The target is an ASCH domain-containing protein from Clostridia.

Target sequence: MKALSLTQPWATLMAAGLKRIETRSWGTKYRGRVIIHAAKGFPPYARQLCGRHPFLDALHGLGISSRDFPFGALIATADLYDIVRIVDGFVFPDEPELSFGDYSPGRYAWYYRDVKKIDPIPYKGALGLFEVDLNKEDN

Starting minibinder sequence: SLREAVERIEALMREDGNFMPEQQRERILNAPSLDYAKDNLLAVAYQQLAKNKKAREEVDRILAEV

All structures and binding outcomes here are computed predictions, not laboratory measurements.

In the starting binder, Tyr46 rests against the target's helical Tyr45, Gln48 and Leu49, while the binder's own Gln48, also in helix 3, hydrogen-bonds to target Asp102. Is predicted binding worse or better with Tyr46→Phe/Gln48→Ala?

Prediction: Better, and both mutations are carried forward. Phe46 keeps the same partners, Ala48 only grazes target Asp102, and binder Leu42 gains contact with target Leu49. The tyrosine hydroxyl and the glutamine's hydrogen bond seem dispensable, though neither mutation can be credited alone.

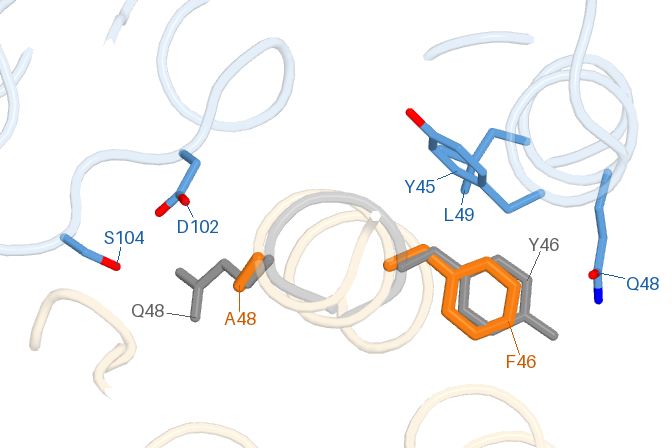
Tyr46→Phe/Gln48→Ala, with old side chains gray, new ones orange, and target residues, including Tyr45, Leu49 and Asp102, blue. Here and below, any dashes link polar atoms that lie close in one sampled model; the text counts only contacts that most of the models share.

Binder Arg27, in helix 2, forms a salt bridge with target Asp94 and touches Glu95. Binder Gln47, in helix 3, hydrogen-bonds to target Trp10 and the backbone of Ser99 and Gly101. In which direction, if any, does Arg27→Asn/Gln47→His move predicted binding?

Prediction: Downward, so the variant is dropped. Asn27 hydrogen-bonds to target Glu95, and His47 trades glutamine's hydrogen bonds for one to the target's Phe100 backbone. Losing either the salt bridge or the amide's network could be responsible.

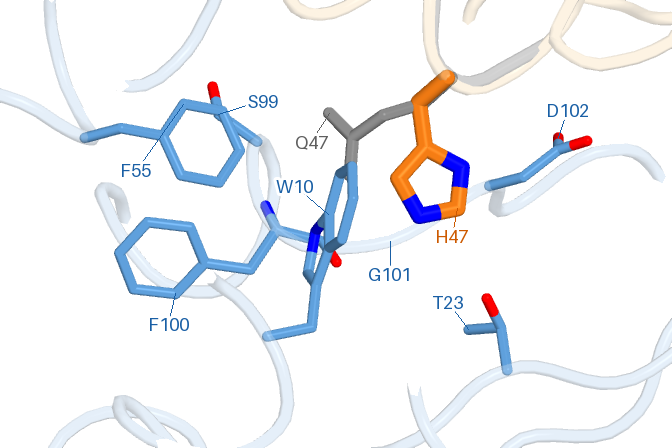
Gln47→His beside target Trp10, Ser99, Phe100 and Gly101.

Binder loop residue Phe19 touches target Pro105 and hydrogen-bonds through its backbone to Ser104, while binder Arg27 faces target Asp94 and Glu95. Claim: Phe19→Val/Arg27→Glu and the best design so far are predicted to bind about equally. True or false?

Prediction: False; the variant binds far worse and cannot be placed reliably on the target. Glutamate may be repelled by the acidic pair, although the valine's effect is not separated out.

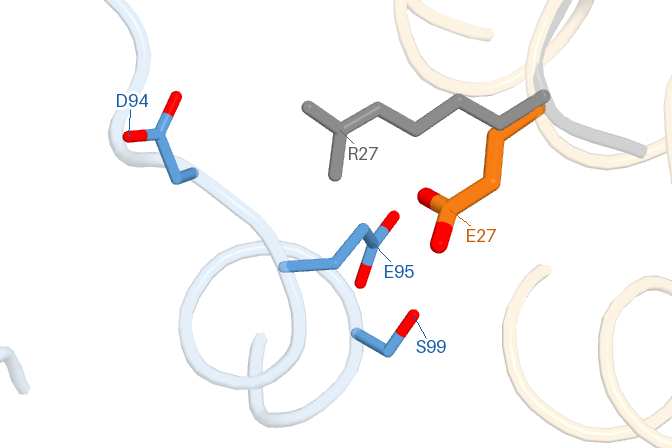
Arg27→Glu laid onto the earlier design's pose, near target Asp94, Glu95 and Ser99.

Binder loop residue Asn18 hydrogen-bonds to target Ser104. What does Asn18→Lys do to predicted affinity?

Prediction: Raises it greatly, and the mutation is kept. Lys18 still touches target Ser104 and forms a salt bridge with Asp102. That attraction apparently outweighs both the lost hydrogen bond and the nearby positive charge of target Arg107.

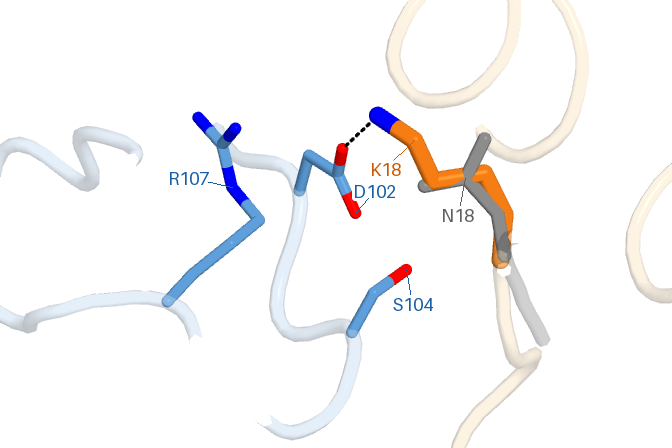
Asn18→Lys with target Asp102, Ser104 and Arg107.

Binder Gln23, in helix 2, lies against target Phe92, and binder Ala43, in helix 3, against target Phe55. Which word fits the predicted binding of Gln23→Ile/Ala43→Leu: stronger or weaker?

Prediction: Weaker, by a wide margin. Ile23 shifts to target Leu98. Leu43 reaches target Leu49, Pro54, Phe55 and Ser99, while binder Gln47 loses contact with Phe55. The leucine may crowd a site suited to a small residue, but either mutation could be at fault.

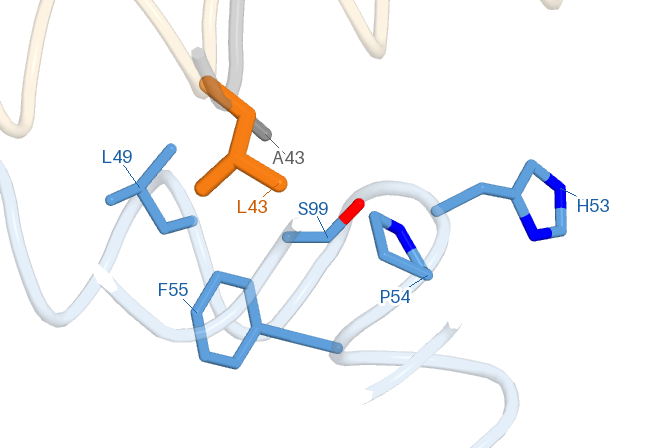
Ala43→Leu among target Leu49, Pro54, Phe55 and Ser99.

Pro21, in the binder's loop, sits against target Phe92 and Leu98. Is predicted binding worse or better with Pro21→Met?

Prediction: Far worse. Met21 touches target Phe92 and Pro105, but hydrogen bonds disappear between binder Phe19 and target Ser104 and between binder Gln24 and target Leu98. Proline's ring restricts the backbone and probably holds the loop in a shape that supports these neighbors.

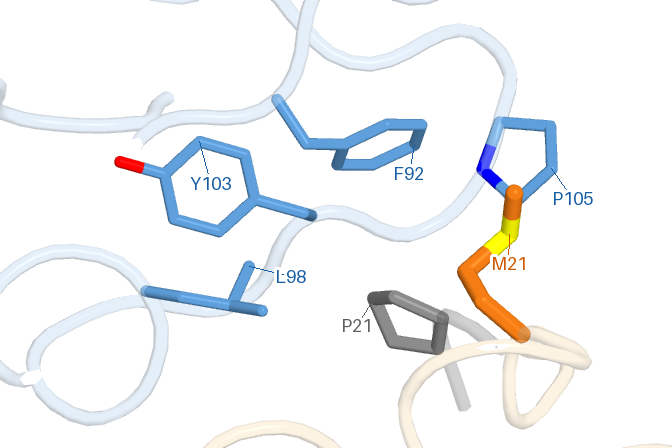
Pro21→Met with target Phe92, Leu98, Tyr103 and Pro105.

Binder Gln23 contacts target Phe92, and binder Ala50, in the loop after helix 3, contacts target Tyr45. Which way, if any, does predicted binding move with Gln23→Tyr/Ala50→Leu?

Prediction: Sharply downward. Tyr23 hydrogen-bonds to target Asp94 and touches Leu98, while Leu50 stays on target Tyr45. Hydrogen bonds appear elsewhere, but binder Arg27 loses the salt bridge it now makes with target Glu95. Added bulk at either position may disturb the fit.

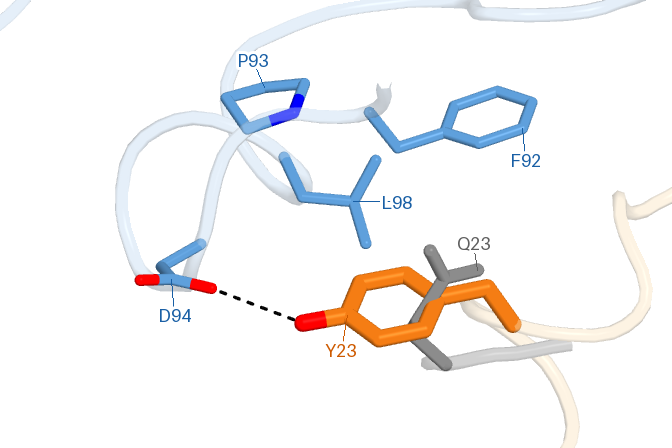
Gln23→Tyr near target Phe92, Asp94 and Leu98.

In the binder's helix 4, Arg56 leans on target Tyr45, and Asp60 just brushes target Gln48. Claim: Arg56→Lys/Asp60→Leu leaves predicted binding about unchanged. True or false?

Prediction: False; the variant binds far worse. Lys56 still meets target Tyr45, and Leu60 finds no lasting partner. These modest contact changes do not explain so large a loss.

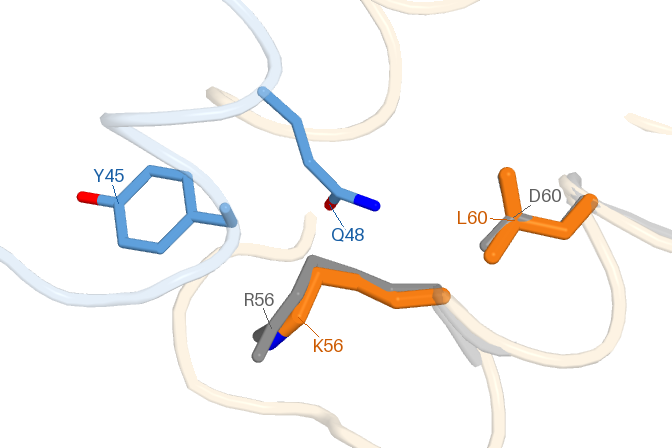
Arg56→Lys/Asp60→Leu beside target Tyr45 and Gln48.

Binder Lys18 pairs with target Asp102 and touches Ser104, close to Arg107. What does Lys18→Arg do to predicted affinity?

Prediction: Leaves it about the same, and lysine stays. Arg18 reproduces the salt bridge and has the same neighbors, suggesting that positive charge matters more here than the shape of the group carrying it.

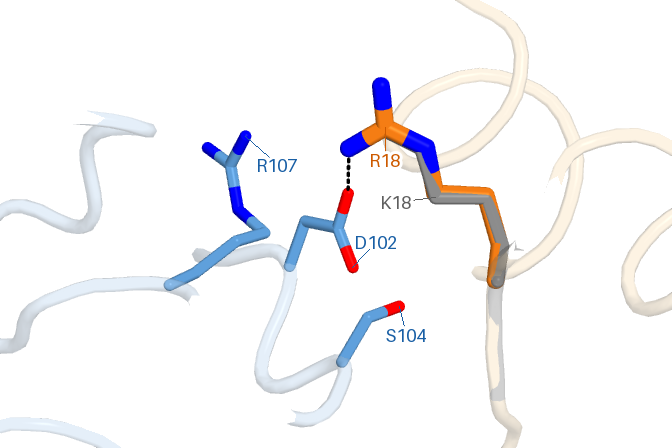
Lys18→Arg with target Asp102, Ser104 and Arg107.

Binder Phe19 lies against target Ser104 and Pro105, while binder Gln24, in helix 2, hydrogen-bonds to the backbone of target Leu98. Pick the word for the predicted binding of Phe19→Thr/Gln24→Met: stronger or weaker?

Prediction: Stronger, making this the best design so far. Thr19 keeps the backbone hydrogen bond to target Ser104 and the contact with Pro105, so an aromatic ring seems unnecessary. Met24 gives up a hydrogen bond and settles against target Leu98 and Ser99. A nonpolar chain may suit that leucine, though the gain belongs to the pair of mutations.

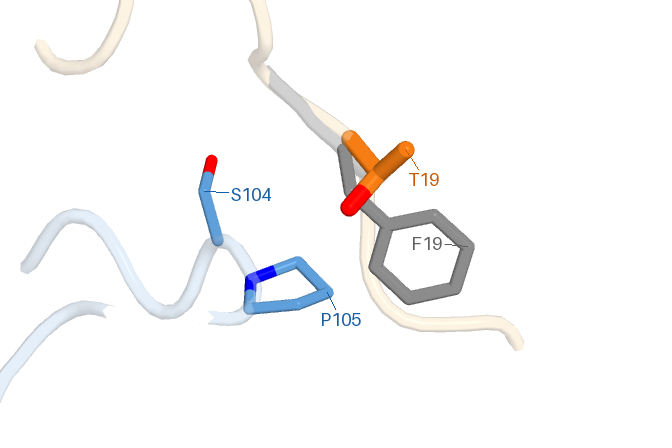
Phe19→Thr beside target Ser104 and Pro105.

Binder Leu42, in helix 3, nestles against target Gln48, Leu49 and Arg52. Is predicted binding worse or better with Leu42→Phe?

Prediction: Worse. Phe42 retains those partners, but binder Phe46 loses contact with target Gln48. The larger, more rigid side chain may interfere with its neighbor one helical turn away.

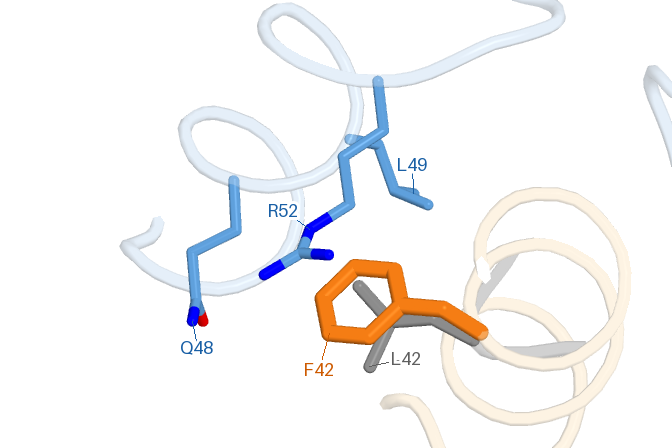
Leu42→Phe with target Gln48, Leu49 and Arg52.

Binder Lys18 forms its salt bridge with target Asp102, and binder Ala43 touches target Phe55. What is the direction of any predicted change in binding for Lys18→Arg/Ala43→Gln?

Prediction: Steeply downward. Arg18 preserves the bridge, while Gln43 meets target Pro54 and Ser99 instead of Phe55. Since Lys18→Arg alone makes little difference in an earlier background, glutamine is the likely cause. Together with the Leu43 variant, this suggests little room for a larger side chain, polar or not.

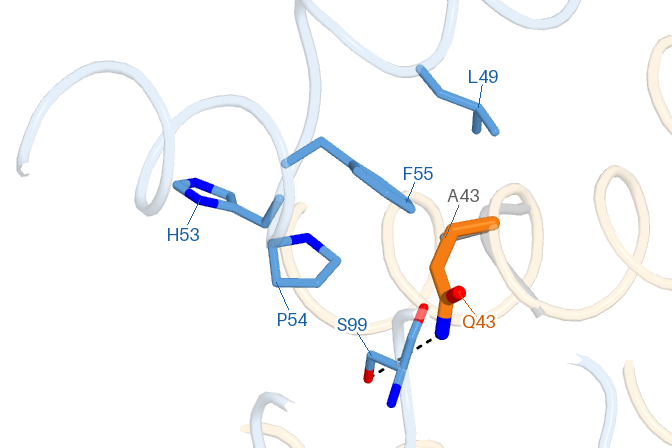
Ala43→Gln near target Pro54, Phe55 and Ser99.

Binder Gln23 now touches both Phe92 and Leu98 of the target. Claim: Gln23→Arg and the best design so far are predicted to bind about equally. True or false?

Prediction: True, and glutamine stays. Arg23 touches target Phe92, hydrogen-bonds to the backbone of Phe92 and Pro93, and forms a salt bridge with Asp94. The cost of ordering a long, charged side chain and stripping away its water may cancel the benefit.

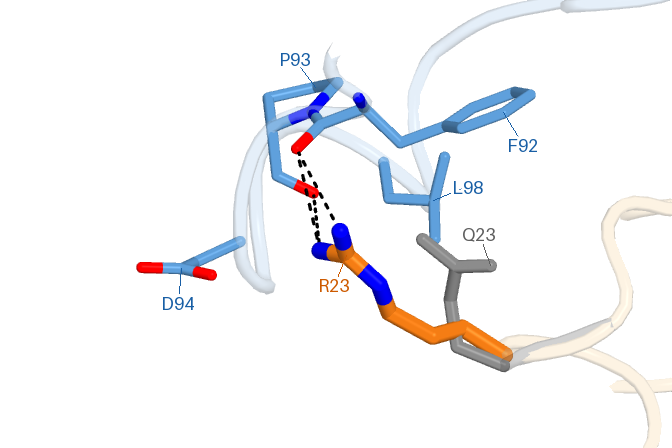
Gln23→Arg with target Phe92, Pro93, Asp94 and Leu98.

Target Asp102 pairs with binder Lys18 and has only marginal contact with binder Ala48. What does Lys18→Val/Ala48→Ile do to predicted affinity?

Prediction: Reduces it greatly. Val18 touches target Ser104 but cannot form the salt bridge, and Ile48 merely skims target Asp102 and Ser104. Binder Thr19 also loses its backbone hydrogen bond. The missing charge fits the other results at position 18, though isoleucine may contribute.

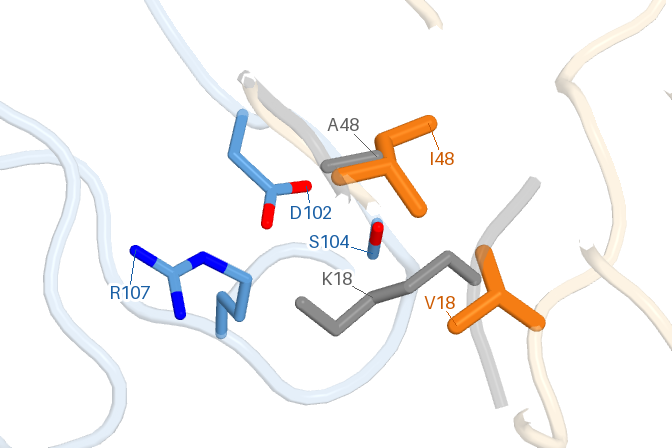
Lys18→Val/Ala48→Ile near target Asp102, Ser104 and Arg107.

Binder Asp39, in helix 3, forms a salt bridge with target Arg52 and hydrogen-bonds to the His53 backbone. Binder Leu42 contacts target Gln48, Leu49 and Arg52. Which describes the predicted binding of Asp39→Ile/Leu42→Ile: stronger or weaker?

Prediction: Far weaker, with no dependable arrangement of the complex from which to read contacts. Isoleucine cannot replace aspartate's polar interactions, and branching next to the backbone at both positions may also suit the helix poorly.

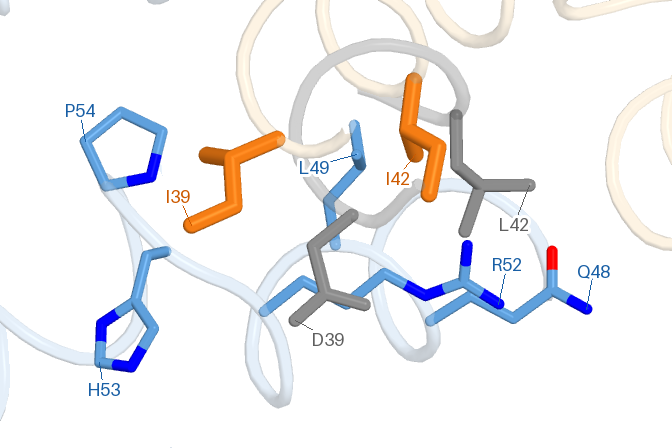
Asp39→Ile/Leu42→Ile with target Leu49, Arg52 and His53.

Binder Asp39 engages target Arg52 and His53 as before. Is predicted binding worse or better with Asp39→Ser alone?

Prediction: Worse. Ser39 still touches target His53, but both the salt bridge and the hydrogen bond to the backbone are gone. Polarity alone seems insufficient without the carboxylate's charge and reach.

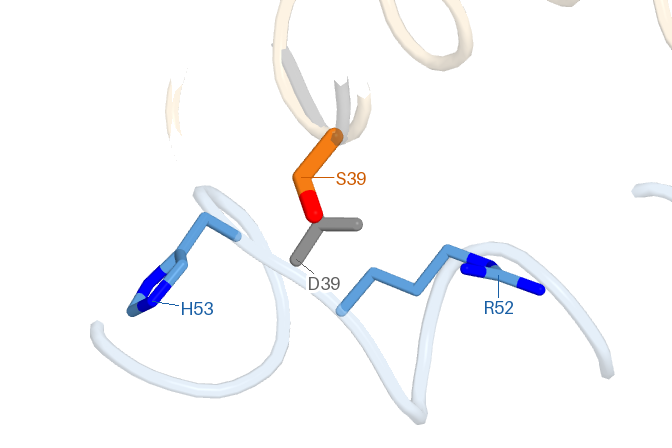
Asp39→Ser beside target Arg52 and His53.

Binder Gln47 hydrogen-bonds to target Trp10, Ser99 and Gly101, flanked by Phe55 and Phe100, while binder Ala50 rests on target Tyr45. In which direction, if any, does Gln47→Glu/Ala50→Ile move predicted binding?

Prediction: Far downward, and the binder's placement becomes uncertain. Glutamate lacks the amide's hydrogen-bond donor and would bring a charge among aromatic rings. That is a plausible cause, but so is extra bulk at position 50.

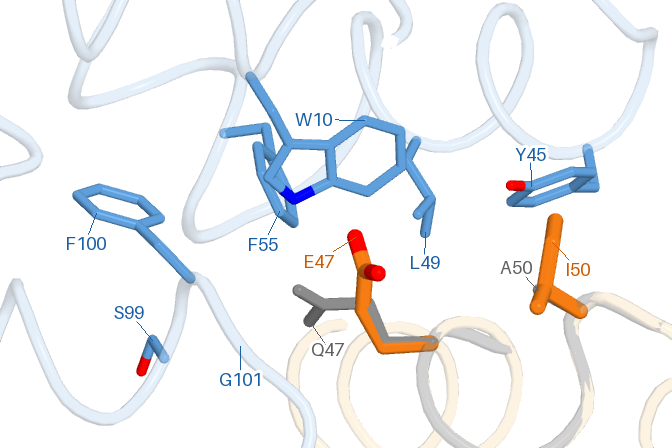
Gln47→Glu/Ala50→Ile laid onto the earlier design's pose, with target Trp10, Tyr45, Phe55 and Gly101.

Binder Asn40, in helix 3, scarcely reaches target His53, Pro54 and Ser99. What does Asn40→Leu do to predicted affinity?

Prediction: Leaves it essentially alone, so asparagine stays. Leu40 contacts target Pro54 and binder Tyr36 gains a hydrogen bond to target Asp57, while binder Gln23 loses target Leu98. These changes may offset one another.

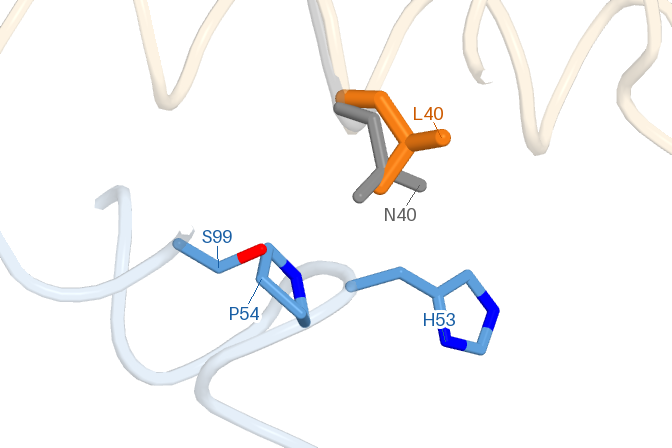
Asn40→Leu near target His53, Pro54 and Ser99.

The best design overall carries Asn18→Lys/Phe19→Thr/Gln24→Met/Tyr46→Phe/Gln48→Ala. Its interface is confidently modelled, and it is predicted to bind far better than the starting design.

Final sequence: SLREAVERIEALMREDGKTMPEQMRERILNAPSLDYAKDNLLAVAFQALAKNKKAREEVDRILAEV

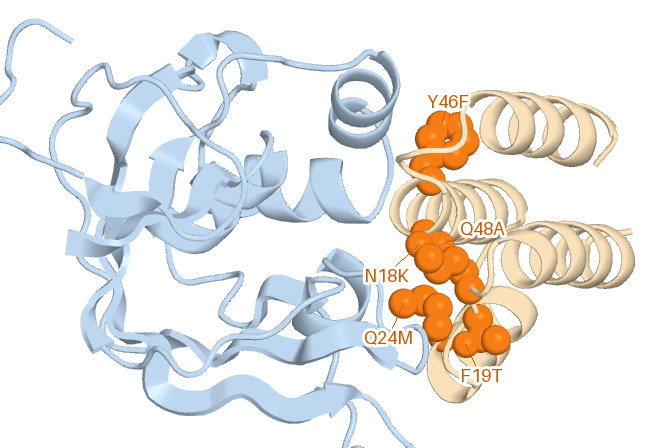
The whole final complex, with the target pale blue, the binder pale orange, and side chains that differ from the start as orange spheres.

Against this target, the predictions favor complementary charges: lysine or arginine at binder position 18 for target Asp102, aspartate at 39 for target Arg52, and probably arginine at 27 for target Asp94 and Glu95. Glutamine at 47 supplies an amide for target Trp10 and the backbone of Ser99 and Gly101, although its replacements appear only in paired mutations.

They also favor closely fitted nonpolar contacts: binder Pro21 and Met24 around target Leu98, and binder Leu42 and Phe46 along the target helix bearing Tyr45 and Leu49. The binder accepts threonine at 19, where the backbone makes the hydrogen bond, and alanine at 48. Arginine at 23 and leucine at 40 add contacts without a predicted gain.

The predictions disfavor methionine at binder position 21, phenylalanine at 42, loss of the acid at 39 and, most likely, enlargement of Ala43. On the less certain evidence of paired mutations, they also argue against acids at 27 or 47, histidine at 47, isoleucine or tyrosine at 23, bulk at 50, and replacing Arg56 and Asp60 together.